Side-chain swaps in a minibinder against a Haloarcula TFIIB cyclin-like domain

The target, from the Haloarcula transcription factor TFIIB cyclin-like domain-containing protein: MTTKSEGAVLENLASIQQALNLEANIQQYGELLVSELTTRELQIRLPARTAAACYLIACRLQEIPIRVARISDTSTATKSEILNEMQRVSDALDLGIPNDDPTVILEEACEDFRSPPTSKLAHNR

The starting 80-residue minibinder: MSLEERAKKLIKEYKDNFEELQEGLYQLFKEELKEIIEEEGGYSEEEIEERIKKARKLSEDISEEVAWRNKLEKKRKKRR

Modelled complex:
């Protein structure tokens, strides 16, 4: 039963990684977090939330800034559900997630805003 | 003043008012887009529309994370 819940989380993690295609080790870290939850017999309430939260934690621990909305867009979990689950998992596993200041995502957001659109900018040459 | 610094000021000023923060950030991003268009030129209508949609989405994303963080901080202070 715990194994079925773990399997569902791992499937959701893989789906998120496939959609976002960030560094491959992020999924690996997420899988380690899921394994630790299972080893400590912590409850997995809804696998999609737990997968998204573990992915977000993996990004934060590796200092990869990411808006939670990018993860939520690949998942059935809402932004607030992911954030709340991240806090629950972090507390349960005694993780020290650095720089949980909400302004941390501003650099990622502003850089995304400045990113050039499609190559259509060059068509008038 | 950089776009990031202006956004930080909005967050500090409007952190307790989600709708005003969201709209302020949206206008900030639109102002920055207008300056980019005026300085660089050559943007198609489609490219401008994509940037405006992004401005709206980013304003929503940022304001939601700010609101969530504020609620969490209030809960932690009450537990002490």
């Amino acid at each position: 039963m715990t194994t079925k819940s773990e399997g569902a989380v791992l499937e959701n993690l893989a789906s998120i990684q496939q959609a976002l295609n960030l560094e491959a080790n992020i999924q690996q870290y997420g899988e380690l977090l899921v394994s630790e939850l299972t080893t400590r017999e912590l409850q997995i309430r809804l696998p999609a939330r737990t997968a998204a939260a573990c992915y977000l934690i993996a990004c934060r621990l590796q200092e990869i800034p990411i808006r939670v909305a990018r993860i939520s867009d690949t998942s059935t979990a809402t932004k607030s559900e992911i954030l709340n689950e991240m806090q629950r998992v972090s507390d349960a596993l005694d993780l020290g997630i650095p720089n949980d200041d909400p302004t941390v995502i501003l650099e990622e957001a502003c850089e995304d805003f400045r990113s050039p659109p499609t190559s259509k900018l060059a068509h008038n040459r | 003043m950089s776009l990031e610094e202006r956004a930080k000021k909005l967050i500090k000023e409007y952190k307790d008012n989600f709708e005003e923060l969201q709209e302020g950030l949206y206008q900030l991003f639109k102002e920055e887009l207008k300056e980019i268009i005026e300085e660089e030129g050559g943007y198609s209508e489609e490219e401008i529309e994509e940037r405006i949609k992004k401005a709206r989405k980013l304003s929503e994303d940022i304001s939601e994370e700010v609101a969530w963080r504020n609620k969490l901080e209030k809960k932690r202070k009450k537990r002490r």

The site was mostly helical. Binder helix 1 lay against target L106 and C110, and helix 2 against target F113. Helix 3 ran from target P117 past the charged R60, R67 and K79 to L83 and Q87. All structures and binding outcomes here came from computation, not experiment. Each variant was built on, and compared with, the best design so far, called the incumbent. Swaps always refer to binder residues.

1. The binder carrying E4->W/R69->L underperformed the starting design in predicted binding. W4 lay against target T103, L106 and E107, but gave up the glutamate's contact with target C110 and its salt bridge to R114. L69 touched target N99 and P102 but could not replace the arginine's bonds to D100. Either loss could have mattered.

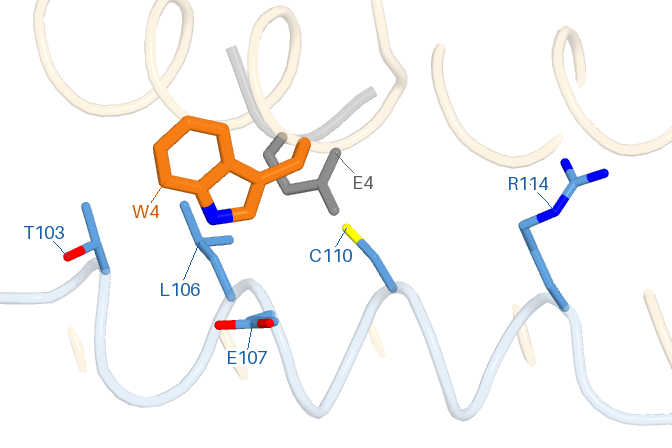
E4->W near target T103, L106, E107, C110 and R114, with the old side chain gray, the new one orange and target residues blue. Each close-up shows one of several predicted models, with close polar atoms joined by dashes; the text counts only contacts that most of the models share.

2. The I11->V/R69->Y change increased predicted affinity, and this variant became the incumbent. V11 kept target L106 and added T103. Y69 rested against target D100 and P102, while binder R76 took over the salt bridge to D100. That handover may have made the old arginine dispensable, though neither swap was tested alone.

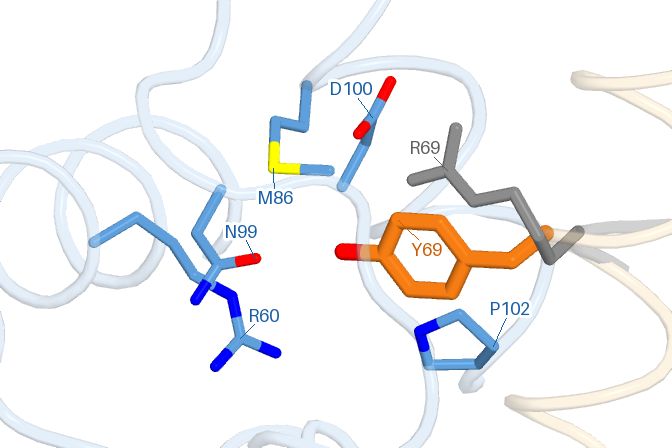
R69->Y near target R60, M86, N99, D100 and P102.

3. A7->Q/L33->F/L72->M seemed to leave computed affinity about intact, so the incumbent stayed. Q7 still met target L106 and F33 settled against target F113, but M72 only grazed target Q87, and binder V11 lost L106. Gains and losses may have cancelled.

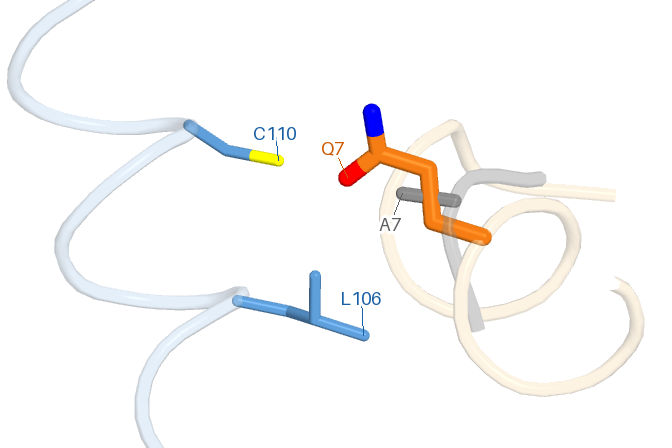
A7->Q beside target L106 and C110.

4. F29->V/R51->D/A55->V left the design binding far less tightly in the prediction, with no reliable placement on the target. All three original residues had bordered target F113, with R51 hydrogen-bonding to its backbone. Aspartate cannot donate that bond, and the valines may have fitted the ring poorly, but no new contacts could be read.

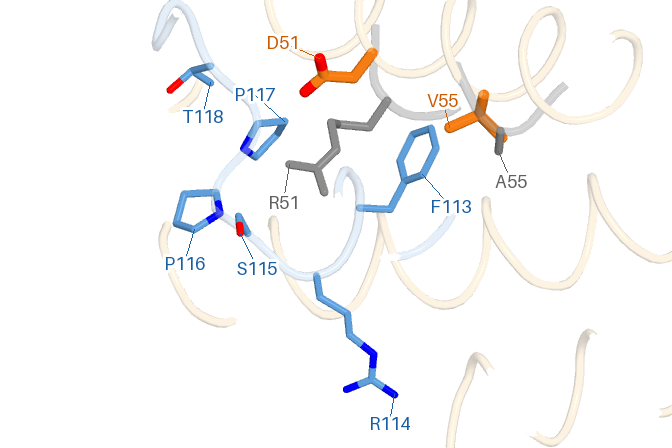
R51->D/A55->V beside the target stretch from F113 to T118.

5. The binder carrying E4->H/L58->T/E65->L fell far short of the incumbent in predicted binding, and its docking was uncertain. L58 had lain against target R67, A109 and F113, while E65 had paired with target R60 and bonded to the backbone of V68. Leucine can make neither polar interaction, one plausible cause among several.

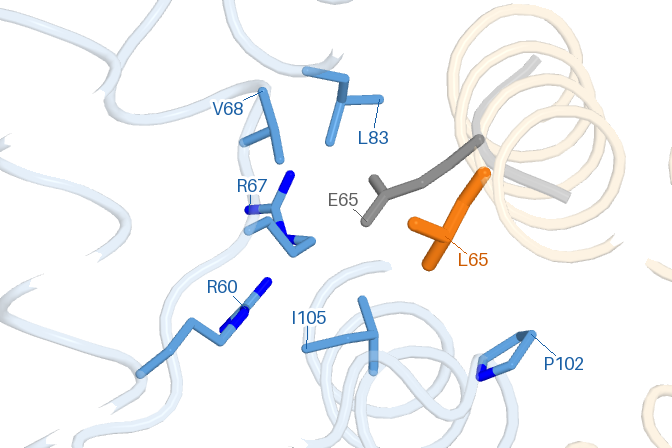
E65->L among target R60, R67, V68 and I105.

6. The F29->W/L33->N/A55->R change sharply decreased predicted affinity and gave no trustworthy complex. It put a larger ring, a polar amide and a long charged chain into the nonpolar surroundings of target F113. Crowding or buried polarity may have been responsible.

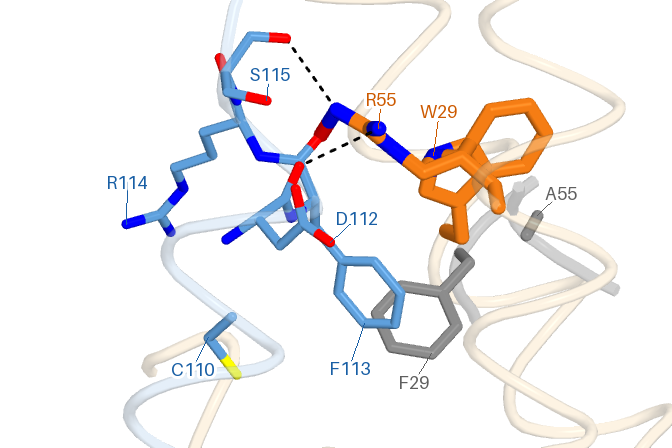
F29->W/A55->R near target C110, D112, F113 and R114.

7. L58->M/V66->N seemed to diminish modelled affinity. M58 kept target A109 and F113 but exchanged R67 for D112, while N66 still touched target P102. Flexible methionine may have filled the space less well than branched leucine, or asparagine may have been too polar a partner for proline.

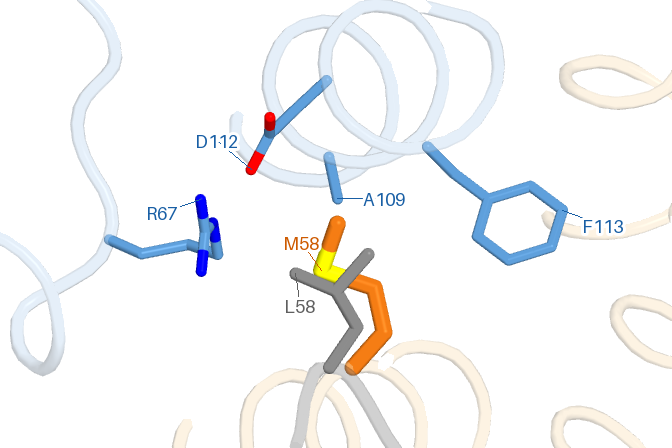
L58->M among target R67, A109, D112 and F113.

8. With F29->A/I36->V/Y43->R, the design was predicted to bind far less tightly. A29 still reached target F113, but V36 made no lasting contact and R43 lost the tyrosine's hold on target P117. Binder R51 and K54 also lost contacts with F113, suggesting that this whole end of the interface had loosened.

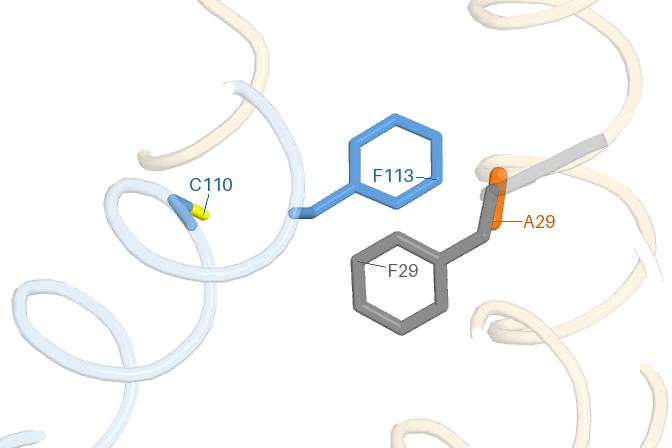
F29->A beside target C110 and F113.

9. The binder carrying E4->L/R51->K outperformed the incumbent in predicted binding and replaced it. L4 kept target C110 and extended over L106 and E107, a plausible fit for an aliphatic side chain. K51 bonded to the backbones of target F113 and S115 and touched P117, where the incumbent's arginine had bonded only to F113. Nearby, binder G42 and Y43 engaged target K120, and binder E47 bonded to target S119.

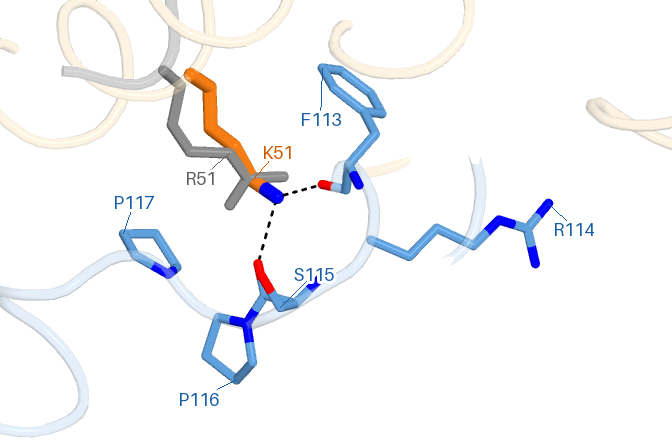
R51->K beside the target stretch from F113 to P117.

10. The G41->V/K57->R/D61->L change greatly decreased predicted affinity, and the binder could not be placed with confidence. D61 had bridged target R67 and K79, so leucine presumably left those positive charges without that partner. Arginine retained the charge of K57, already close to target R67, and replacing G41 may have strained the binder's loop.

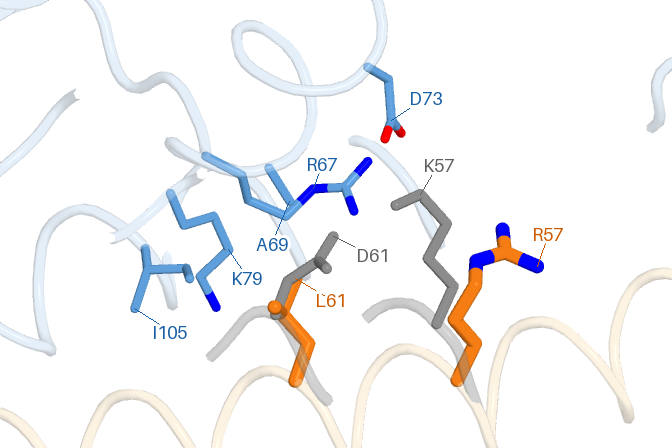
K57->R/D61->L near target R67, A69, D73 and K79.

11. I62->S/V66->I/W68->Y seemed to diminish computed affinity greatly. I62 had nestled against target I105, L106 and A109, whereas serine only skimmed the surface. Y68 touched and bonded to target L83 but lost the tryptophan's reach to N84, M86 and Q87. I66 added target L106, apparently too little to offset the smaller side chains.

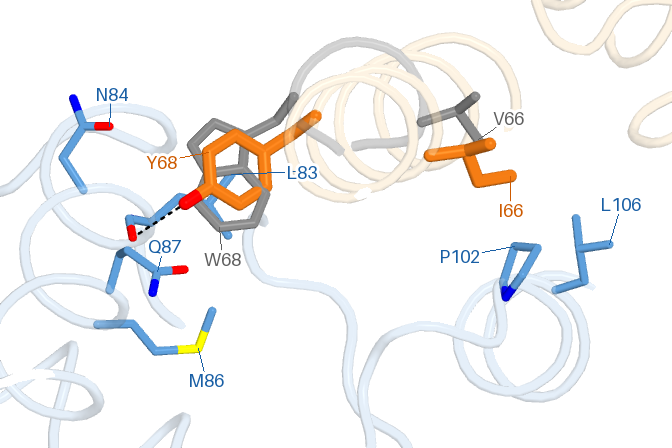
V66->I/W68->Y near target L83, N84, M86, Q87, P102 and L106.

12. L58->M/Y69->I left the design binding far less tightly in the model. M58 again traded target R67 for D112. In the incumbent, Y69 now hydrogen-bonded to target R60 and lay against N99 and P102; isoleucine lost that bond and sat against D100 and P102. The repeat cast suspicion on M58 without isolating it.

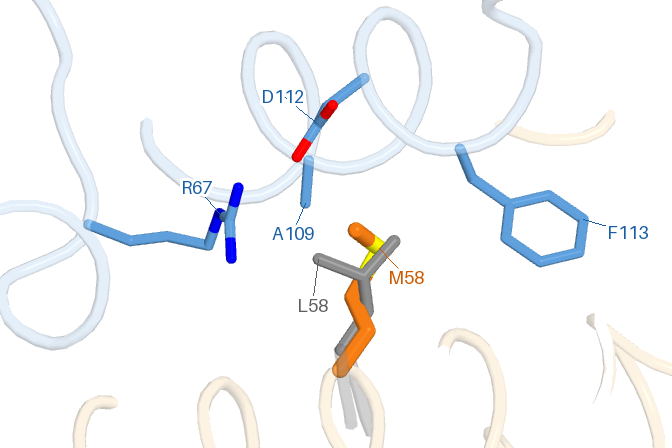
L58->M with target R67, A109, D112 and F113.

13. The binder carrying E32->D/E65->Q greatly underperformed the incumbent in predicted binding. D32 preserved the contacts with target F113 and R114. Q65 kept target V68 and I105 and gained a hydrogen bond to D100, but lost the salt bridge to R60. Since glutamine is nearly the same shape as glutamate, the missing charge was the likeliest explanation.

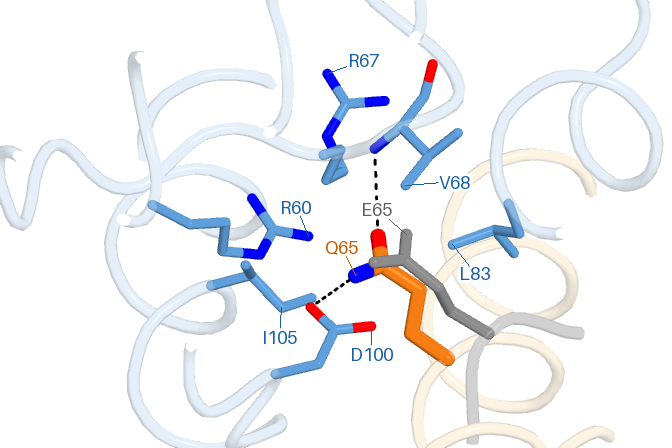
E65->Q among target R60, V68, D100 and I105.

14. The K51->R/Y69->Q change decreased predicted affinity. Restoring arginine gave up target S115 and P117, and binder G42 lost its bond to target K120, undoing contacts gained in variant 9. Q69 also lacked the tyrosine's bond to target R60, so the case for lysine was only suggestive.

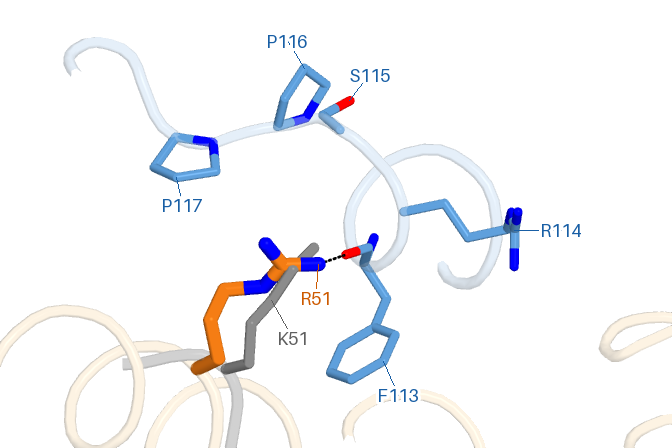
K51->R beside the target stretch from F113 to P117.

15. L33->M/E64->R seemed to diminish modelled affinity. M33 made fuller contact with target F113 than leucine had. However, R64 put a positive charge beside target K79, where glutamate had formed a salt bridge, and the repulsion probably outweighed any gain in packing.

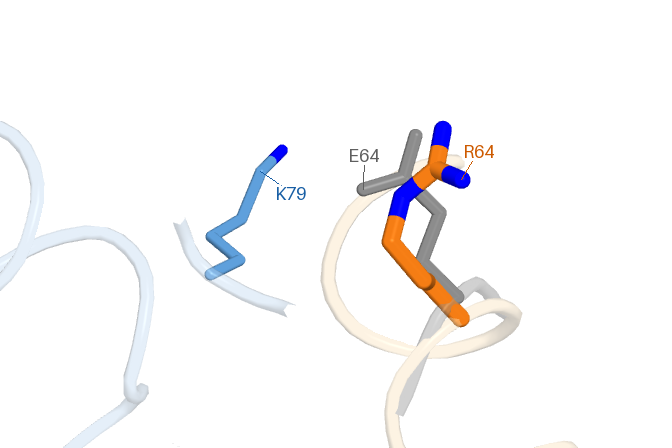
E64->R beside target K79.

16. With L58->F/E64->A, the design was expected to bind far less tightly. F58 kept the leucine's partners and added target D112, while binder K54 ceased to rest against that residue, perhaps through crowding. A64 hardly reached target K79 and could not pair with its charge.

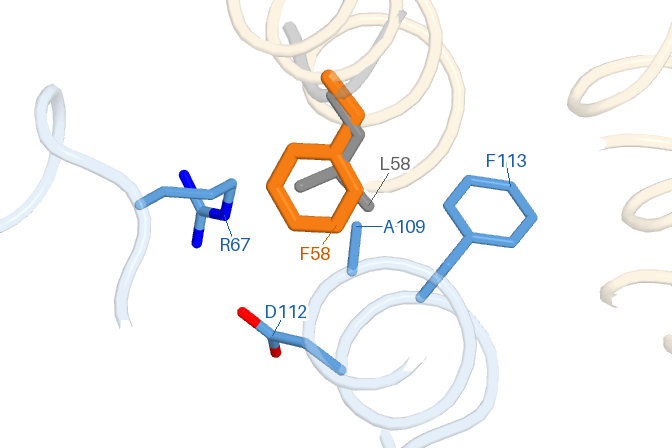
L58->F among target R67, A109, D112 and F113.

17. The binder carrying I36->L/E64->D/Y69->M outperformed the incumbent in predicted binding and took its place. L36 lay against target F113 and R114, where isoleucine had only brushed F113. D64 preserved the salt bridge to target K79. M69 kept target N99 and P102 without bonding to R60, so that bond appeared dispensable. Better packing around F113 was a plausible, unproven source of the gain.

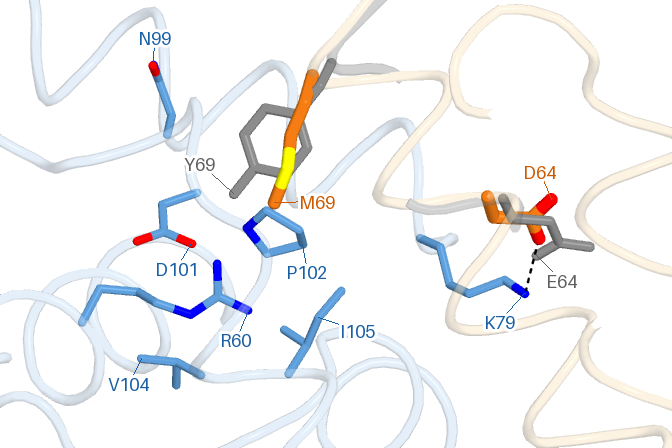
E64->D/Y69->M near target R60, K79, N99 and P102.

18. The L3->N/E32->D/E65->Q change sharply decreased predicted affinity. N3 lost the leucine's contacts with target C110 and R114, and this time D32 also lost the salt bridge to R114. Q65 again gave up target R60. This echoed variant 13, though the two shared swaps were never separated.

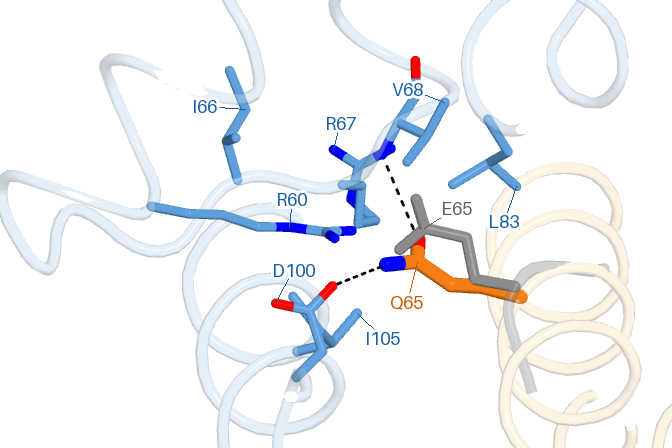
E65->Q with target R60, R67, V68, D100 and I105.

19. L4->F/F29->L/E60->I seemed to diminish computed affinity. Like the earlier tryptophan, F4 gained target T103 at the expense of C110. L29 still met target F113, and binder position 60 remained marginal to target K79. Farther away, binder W68 and L72 lost target N84 and Q87, respectively, for reasons the local contacts did not explain.

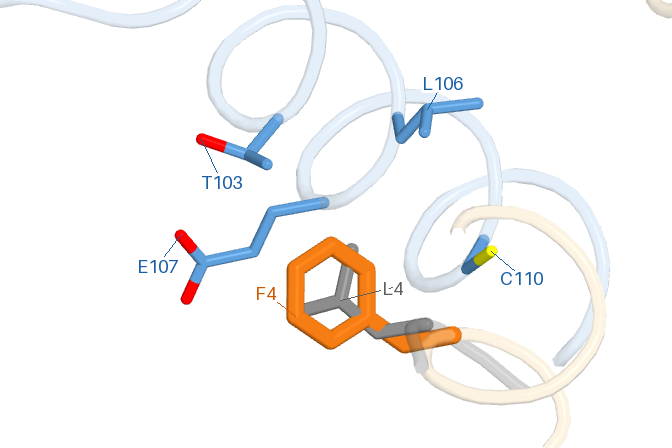
L4->F near target T103, L106, E107 and C110.

The best design was variant 17, with a confidently modelled interface and far better predicted binding than the start. It accumulated E4->L/I11->V/I36->L/R51->K/E64->D/R69->M through variants 2, 9 and 17.

Its sequence: MSLLERAKKLVKEYKDNFEELQEGLYQLFKEELKELIEEEGGYSEEEIEEKIKKARKLSEDISDEVAWMNKLEKKRKKRR

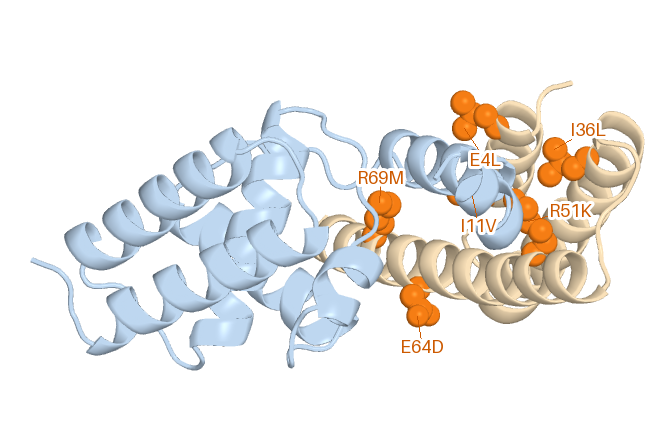
The final complex, with the target pale blue, the binder pale orange and side chains that differ from the start as orange spheres.

Because every variant combined swaps, the preferences at single positions remained inferences. The predictions favored acidic side chains at binder positions 61, 64 and 65, facing target R67, K79 and R60. Either aspartate or glutamate served at 64, and every variant that removed one of these charges fared worse.

They also favored a close, nonpolar enclosure of target F113 by binder F29, L33, L36, A55 and L58, with binder E32 pairing with target R114 at the rim. Beside it, binder K51 bonded to the target backbone and Y43 covered target P117. Along target P102 to C110, the preferred binder residues were aliphatic: L3, L4, V11 and I62. At the far end, the best design kept the broad ring of W68 against target L83 and M86, while tyrosine and methionine at binder position 69 each appeared in an improved variant.

The predictions argued against neutralizing or reversing the binder's acidic patch, placing large aromatic rings at position 4, replacing F29 or L58, and putting small polar residues where L3 and I62 met the target.